# Nanobody mutations against a Macrococcus DUF960 family protein

The target was a DUF960 family protein from Macrococcus.

Target sequence: MTKMKAPERYITRGIQGNLSPHLQQILFSLVDTRDNDAEKNGQKADYLSVFHIKRKDKRHIQIKMLQEQPPYNLKYMIQSIEDFKKSKVYVVREDDIDPFYIMLLPTEY

Starting nanobody, numbered sequentially along the chain: DVQLQESGGGLVQAGGSLRLSCAASGSLDSFARVGWWRQAPGKEREFVARILRYGVIELADSVKGRFTISIDSAENTLALQMNRLKPEDTAVYYCFASLGVGYWGQGTQVTVSS

The two are predicted to dock like this:
């Protein structure tokens, strides 16, 4: 089966001003992994992914990825000293036929 | 089916401005994507500008800083403000909207003379 082109990725102005490109890329990669795993199992992942980002110490950030249907809760630790001003981020998949992703703040949803 | 109708095209001198408008028979806010494409003689149709959900705007590199795209929700119209026009902007401009299925307008001619 021919592999489909990866969906395009977009961020809102809120994300651009509040989350580094490095963290943006990490969050999109986690969505890609989750969606690829669902596709391999003949399943459809939730259109909404919720991320909680928490500084655990001087060098570590925890990223928790949640979805509602089916329930999914994974935690990731990354080594980073970078700052971030927002701790909750959404990634939404739009358009089931020609899909793309938008990363946004909950206040923009 | 959604119907899209462009207006505002015409002839303008290089350096000038035009504002294109697209009226839609269905709510523009219901689409995942709304935007503008253009086609110059002998060339393929190319992307110009679009608005995605949650206020995300994407512009082609060739028009960044010169073109602005917006939706007037009260009038249910999509607008393209084109400033500092160049002869290479000469094309038929098409309104586009999609949610899975895509809908195109009939096009409006923009001609920029040197």
């Amino acid at each position: 089966m021919t592999k489909m082109k990866a969906p395009e990725r977009y961020i809102t102005r809120g994300i651009q001003g509040n989350l580094s490109p490095h963290l943006q890329q990490i969050l999109f990669s986690l969505v890609d992994t989750r969606d690829n795993d669902a596709e391999k199992n003949g399943q459809k992942a939730d259109y909404l992914s919720v991320f909680h980002i928490k500084r655990k110490d001087k060098r570590h950030i925890q990223i928790k990825m949640l979805q509602e249907q089916p329930p999914y809760n994974l935690k990731y630790m990354i080594q980073s000293i970078e700052d971030f001003k927002k701790s909750k981020v959404y990634v939404v998949r739009e358009d089931d036929i020609d899909p793309f992703y938008i990363m946004l703040l909950p206040t923009e949803y | 089916d959604v119907q899209l109708q462009e207006s505002g095209g015409g002839l303008v001198q290089a350096g000038g401005s035009l504002r294109l408008s697209c009226a839609a028979s269905g709510s523009l806010d219901s689409f995942a994507r709304v935007g503008w494409w253009r086609q110059a003689p002998g060339k393929e149709r190319e992307f110009v500008a679009r608005i995605l959900r949650y206020g995300v705007i994407e512009l082609a590199d060739s028009v960044k800083g010169r073109f602005t795209i917006s939706i007037d929700s009260a009038e249910n119209t999509l607008a393209l403000q084109m400033n500092r026009l160049k002869p290479e902007d000469t094309a038929v401009y098409y309104c586009f909207a999609s949610l899975g299925v895509g809908y195109w307008g009939q096009g409006t001619q923009v001609t920029v003379s040197s």

Every structure and outcome here came from a computed prediction, and nothing was measured at the bench.

1. Leu52Val and Leu99Lys. In the starting nanobody, Leu52 in CDR2 rested against target Tyr10 and Phe100, while Leu99 in CDR3 only grazed target Asp95. The candidate came out ahead in the prediction and became the best design so far. Val52 kept both aromatic contacts and added target Ile102, and the Lys99 backbone hydrogen-bonded to target Asp96. Binder Arg33 gained a salt bridge to Asp96, losing the one to target Asp95 and its hydrogen bond to the target Asp98 backbone. Binder Ala32 and Phe96 reached target Asp96 and Ile97, respectively, while binder Tyr54 left target Val92. The new grip on the target's acidic loop may explain the gain, though neither mutation was tested alone.

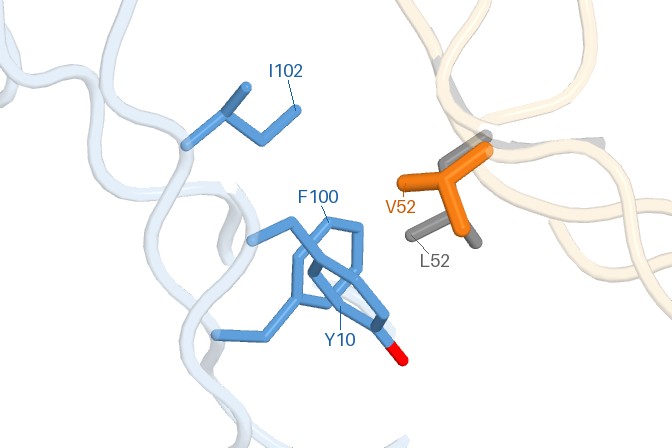
Leu52Val beside target Tyr10, Phe100 and Ile102, with the old side chain in gray, the new one in orange and the target's residues in blue. In every panel, a dashed line is a polar contact in that particular model; the discussion ignores those that don't recur across predictions.

2. Ala32Val and Arg50Pro. Ala32 in CDR1 lay against target Asp96 and Phe100, and Arg50 in CDR2 had a marginal contact with target Tyr10. The prediction put this pair behind the best design so far, and it was dropped. Val32 added a contact with target Glu94, but Pro50 had no consistent partner, and the binder's Lys99 backbone lost its bond to Asp96. Proline lacks a backbone NH and may have disturbed the strand leading into CDR2, or the branched valine may have crowded the target loop.

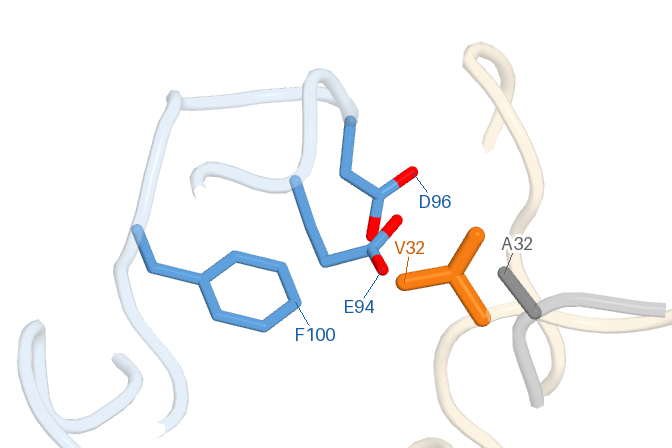
Ala32Val with target Glu94, Asp96 and Phe100.

3. Val52Leu and Glu58Asp. Val52 touched target Tyr10, Phe100 and Ile102, while Glu58, also in CDR2, only brushed Tyr10. This candidate came out ahead, and both mutations were carried forward. The restored Leu52 covered Tyr10 and Phe100 without reaching Ile102, and Asp58 settled against Tyr10. Binder Arg33 now lay against target Asp96 and recovered its hydrogen bond to the target Asp98 backbone. The shorter acid may fit better beside the tyrosine, although its effect could not be separated from the return of leucine.

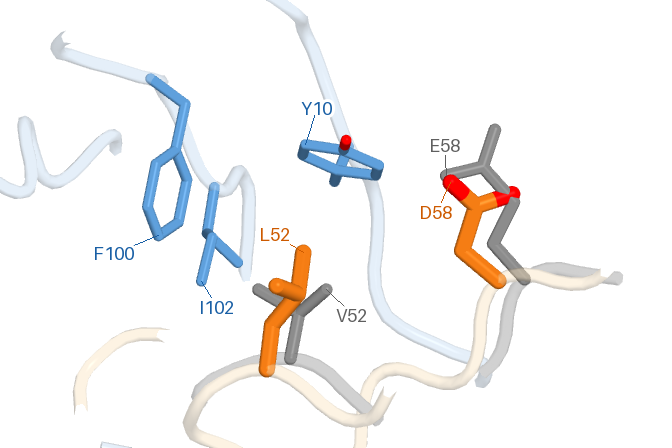
Val52Leu and Glu58Asp with target Tyr10, Phe100 and Ile102.

4. Arg33Asn and Ser98Arg. Arg33 in CDR1 lay across target Asp96 and Phe100, with a salt bridge to Asp96 and a hydrogen bond to the target Asp98 backbone. Ser98 in CDR3 hydrogen-bonded to Asp96 and touched target Ile97. The candidate fell far behind in the prediction and was discarded. The nanobody could not be placed reliably on the target, so there were no new contacts to read. Asparagine lacks arginine's charge and reach, and an arginine at position 98 may have been too large for the space that serine occupied.

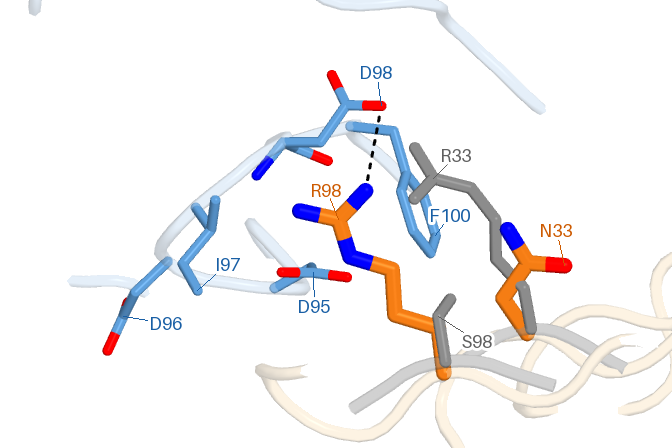
Ser98Arg and Arg33Asn with target Asp95, Asp96, Ile97, Asp98 and Phe100.

5. Arg50Pro and Ser98Asp. In the best design so far, Arg50 hydrogen-bonded to target Tyr10, and Ser98 bonded to target Asp96 while resting on Ile97. This pair came out far behind and was not kept. No dependable arrangement of the complex emerged. Aspartate at binder position 98 would put a negative charge beside target Asp96, so repulsion was a plausible cause, perhaps compounded by the proline.

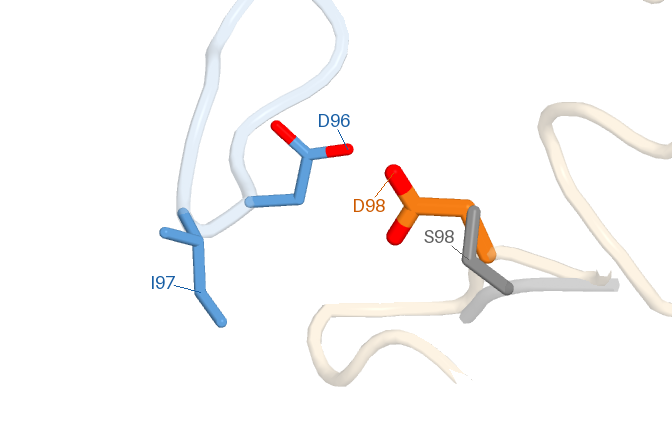
Ser98Asp with target Asp96 and Ile97.

6. Arg50Trp and Lys99His. Arg50 made a hydrogen bond to target Tyr10, and Lys99 made one through its backbone to target Asp96. The candidate finished behind, leaving the best design so far unchanged. His99 preserved the backbone bond, whereas Trp50 found no lasting contact on the target. The missing bond to Tyr10 could account for the setback, as could the loss of lysine's positive charge near an acidic loop.

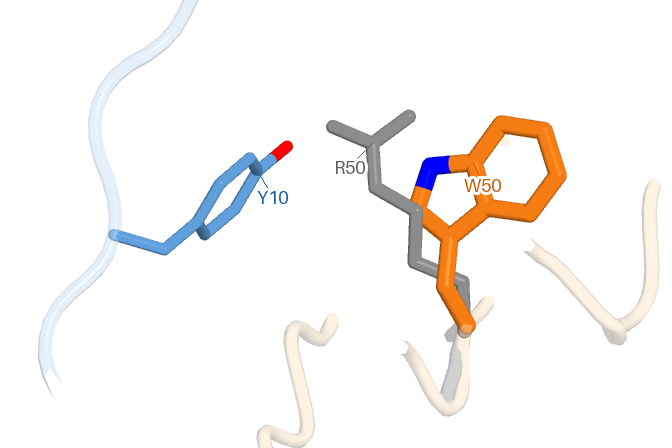
Arg50Trp with target Tyr10.

7. Arg33Ser and Arg53Glu. Arg33 engaged target Asp96, Asp98 and Phe100, and Arg53 in CDR2 lay against target Glu94 in a salt bridge. The prediction placed the candidate far behind, and it was set aside. Its position on the target was too uncertain to interpret. The mutations removed two positive partners for the target's acids and introduced a negative charge near Glu94, which probably spoiled the charge match between the surfaces.

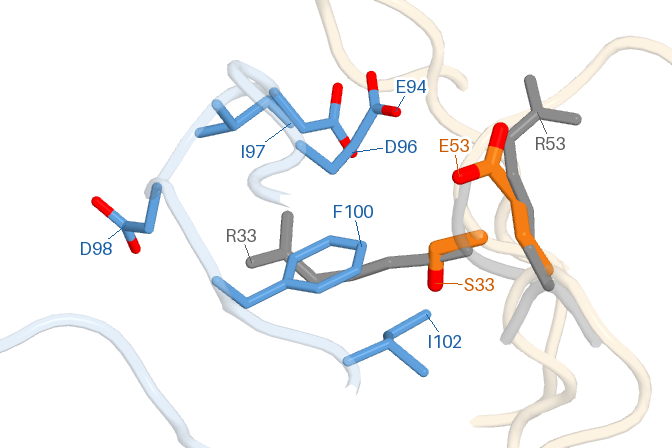
Arg33Ser and Arg53Glu with target Glu94, Asp96, Asp98 and Phe100.

8. Tyr54Phe and Val101Glu. Tyr54 in CDR2 sat against target Ile102, Leu104 and Tyr109, while Val101 in CDR3 skimmed target Asp96 and Ile97. The pair came out ahead in the prediction and became the best design so far. Phe54 retained those ring contacts and also reached target Val92. Glu101 stayed at the margin, just touching Ile97. A ring without a hydroxyl may suit this largely hydrophobic patch, since burying a polar group carries a cost, but a contribution from Glu101 could not be excluded.

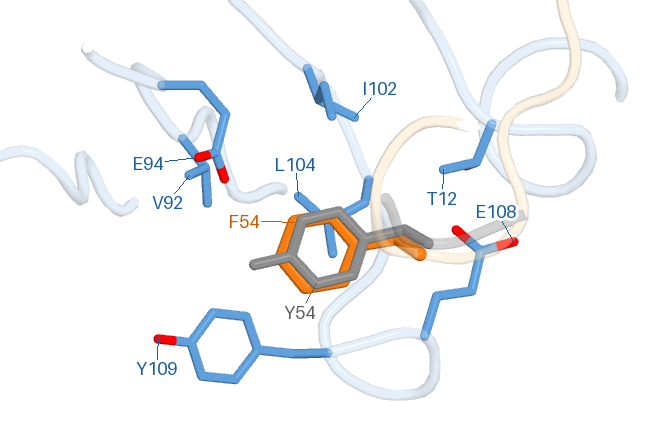
Tyr54Phe with target residues including Val92, Ile102, Leu104 and Tyr109.

9. Arg33Glu and Leu52Tyr. Arg33 held the target loop at Asp96 and Asp98 and shared target Phe100 with Leu52, which also touched target Tyr10. This candidate landed far behind, and neither mutation was retained. The prediction gave no trustworthy binding geometry. Reversing the charge opposite Asp96 probably turned attraction into repulsion, and tyrosine may have been too bulky beside the target's aromatic rings.

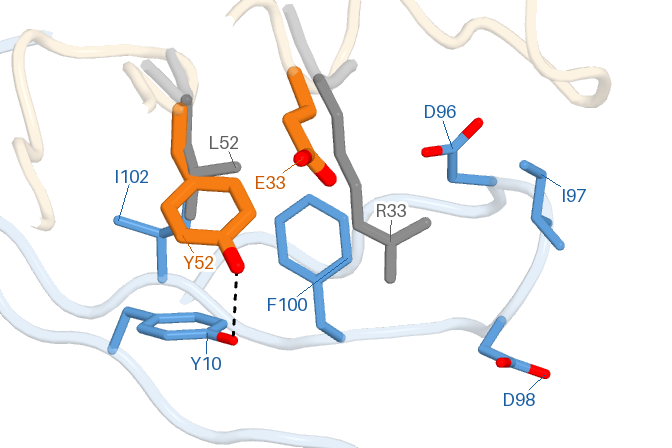
Leu52Tyr and Arg33Glu with target Tyr10, Asp96, Asp98 and Phe100.

10. Ser98Pro and Gly102Pro. Ser98 hydrogen-bonded to target Asp96 and leaned on target Ile97, which Gly102 in CDR3 scarcely reached. The double proline candidate came out far behind and was dropped. Pro98 still touched Ile97 but made no bond to Asp96, and Pro102 remained peripheral. Binder Ala32 lost its contact with Asp96, Lys99 its backbone bond to that residue, and Arg33 its bond to the target Asp98 backbone, although binder Arg53 gained packing against target Glu94. The prolines probably reshaped CDR3 and loosened the whole network around the target loop.

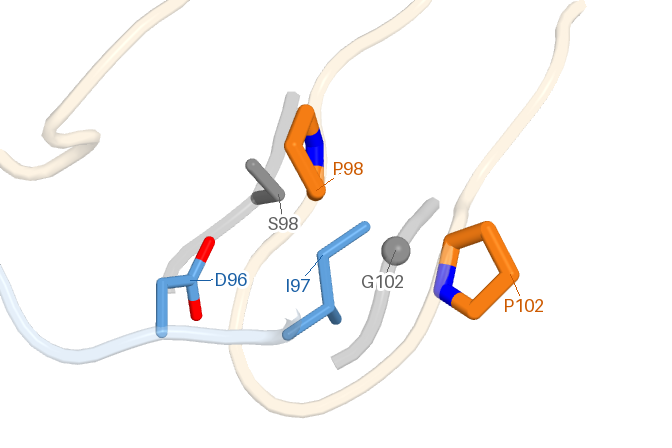
Ser98Pro and Gly102Pro with target Asp96 and Ile97.

11. Ala32Val and Lys99Arg. Ala32 contacted target Asp96 and Phe100, and the Lys99 backbone bonded to Asp96. In the prediction, the pair came out behind the best design so far, which stayed in place. Val32 again added target Glu94, and Arg99 kept the backbone bond. These contacts did not explain the result. Both candidates carrying Val32 had trailed, suggesting a poor fit for the larger side chain, but each included another mutation.

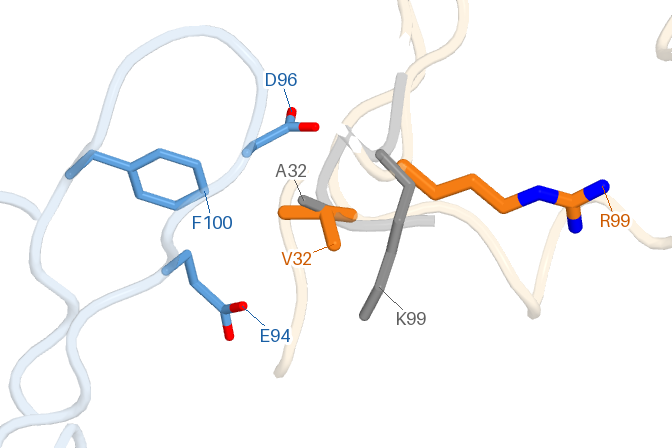
Ala32Val and Lys99Arg with target Glu94, Asp96 and Phe100.

12. Arg53Trp and Val56Leu. Arg53 formed a salt bridge with target Glu94, and Val56 in CDR2 rested on target Tyr10 and Thr12. The candidate ended far behind and was discarded. No reliable placement was found for it. Tryptophan cannot replace the charge pairing with Glu94, and the added bulk at either position may have kept CDR2 from seating against the target's strands.

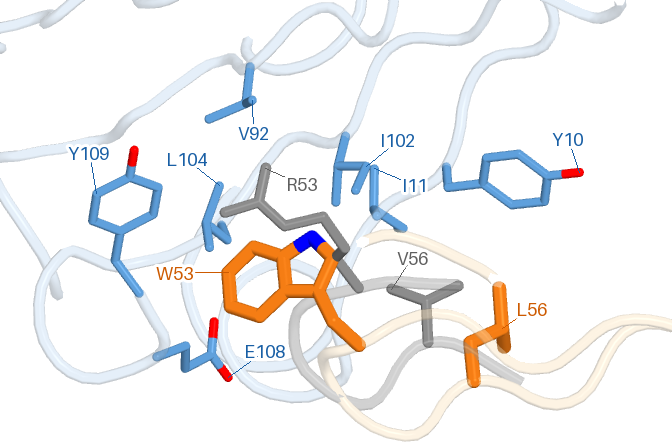
Arg53Trp and Val56Leu with target residues including Tyr10, Val92, Ile102, Leu104 and Tyr109.

13. Arg33Lys and Asp58Leu. Arg33 touched target Asp96 and Phe100, paired its charge with Asp96 and bonded to the target Asp98 backbone. Asp58 lay against target Tyr10. The prediction left this candidate far behind, so it was not carried forward. Lys33 reproduced all of arginine's contacts except the packing against Asp96, Leu58 still met Tyr10, and binder Arg53 gained packing against target Glu94. Such small changes did not account for so large a drop. Arginine's broad, flat guanidinium group may matter beyond its charge, or position 58 may prefer a polar residue.

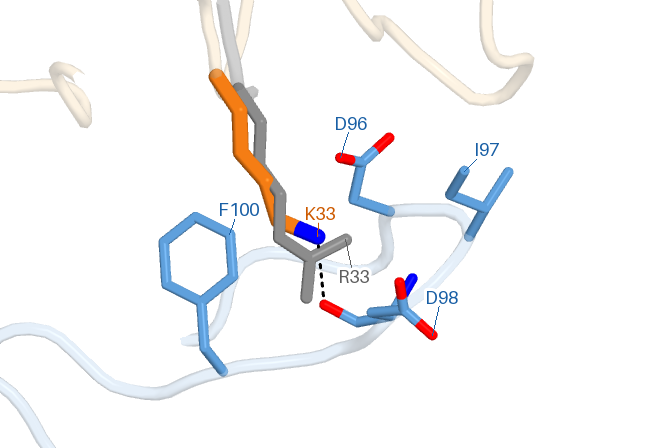
Arg33Lys with target Asp96, Ile97, Asp98 and Phe100.

14. Asp58Glu and Glu101Thr. Asp58 rested on target Tyr10, and Glu101 made only glancing contact with target Ile97. The pair came out behind and was not kept. Glu58 hydrogen-bonded to Tyr10 instead of lying against it, while Thr101 stayed on the fringe of target Asp96 and Ile97. The result agreed with candidate 3 in suggesting a preference for the shorter acid at position 58, though removing Glu101 could also have mattered.

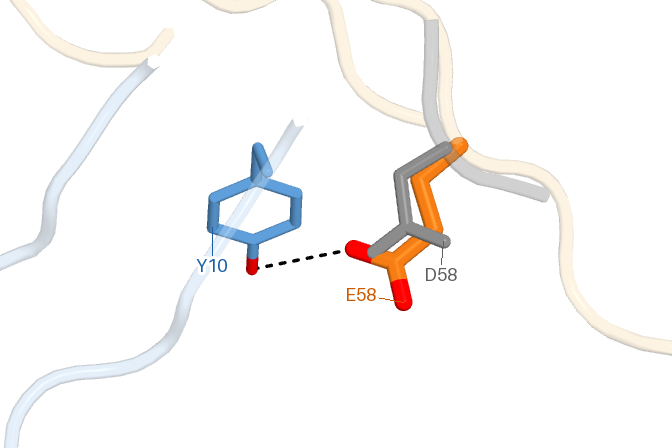
Asp58Glu with target Tyr10.

15. Ala32Gly and Arg50Leu. Ala32 sat against target Asp96 and Phe100, and Arg50 only grazed target Tyr10 in the best design so far. This candidate fell behind in the prediction and was set aside. Gly32 kept just a faint contact with Phe100, and Leu50 had no stable partner, while binder Arg53 gained packing against target Glu94. Removing the alanine methyl group probably left a small gap, and the loss of Arg50 may have added to the cost.

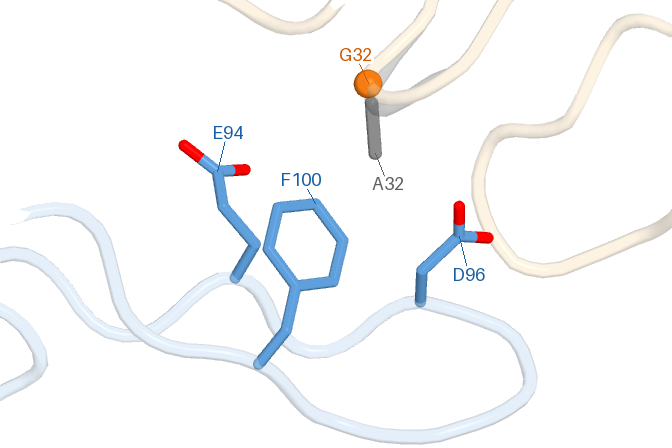
Ala32Gly with target Glu94, Asp96 and Phe100.

16. Leu52Arg and Gly100Ser. Leu52 covered target Tyr10 and Phe100, and the backbone of binder Gly100 in CDR3 hydrogen-bonded to target Asp96. The candidate came out far behind and was dropped. Its modelled complex was too uncertain to yield contacts. Arginine would bring a long, charged side chain to a site that had accommodated leucine and valine, and serine may have disfavored a backbone shape available to glycine.

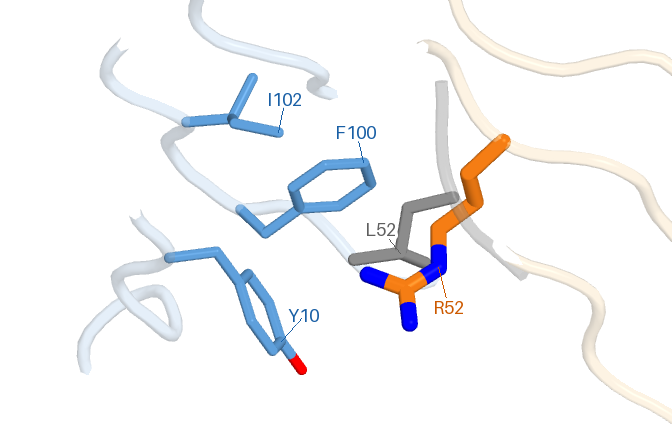
Leu52Arg with target Tyr10, Phe100 and Ile102.

The best design overall was candidate 8, which differed from the start by Tyr54Phe, Glu58Asp, Leu99Lys and Val101Glu. It came out far ahead of the starting nanobody in the prediction, with moderate confidence in its modelled interface.

Final sequence: DVQLQESGGGLVQAGGSLRLSCAASGSLDSFARVGWWRQAPGKEREFVARILRFGVIDLADSVKGRFTISIDSAENTLALQMNRLKPEDTAVYYCFASKGEGYWGQGTQVTVSS

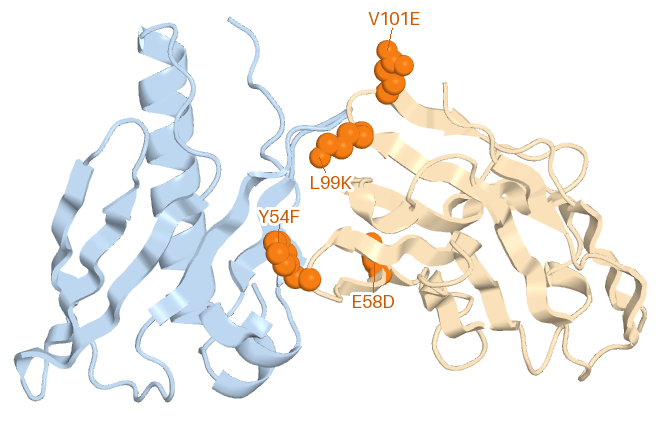
The whole final complex, with the target in pale blue, the binder in pale orange and the side chains that differ from the start as orange spheres.

Because mutations came in pairs, the preferences at single positions remain inferences. On the target's strands, the predictions favored hydrophobic CDR2 side chains of matching size: Phe54 on the patch formed by target Val92, Ile102, Leu104 and nearby Tyr109, Leu52 against target Tyr10 and Phe100, and Val56 against target Tyr10 and Thr12. A short acid, binder Asp58, completed the contact with Tyr10.

Along the target's acidic stretch, they favored arginines at binder positions 33 and 53, paired with target Asp96 and Glu94, and a small alanine at position 32. CDR3 gathered around Asp96 through Ser98 and the backbones of Lys99 and Gly100. Keeping binder Arg50 was also favored, despite its light contact.

The predictions went against candidates that replaced Arg33, even with lysine, or put acids at binder positions 33, 53 or 98. They also disfavored those with proline at 50, 98 or 102, glycine or valine at 32, or bulkier side chains at 52, 53, 56, 98 or 100.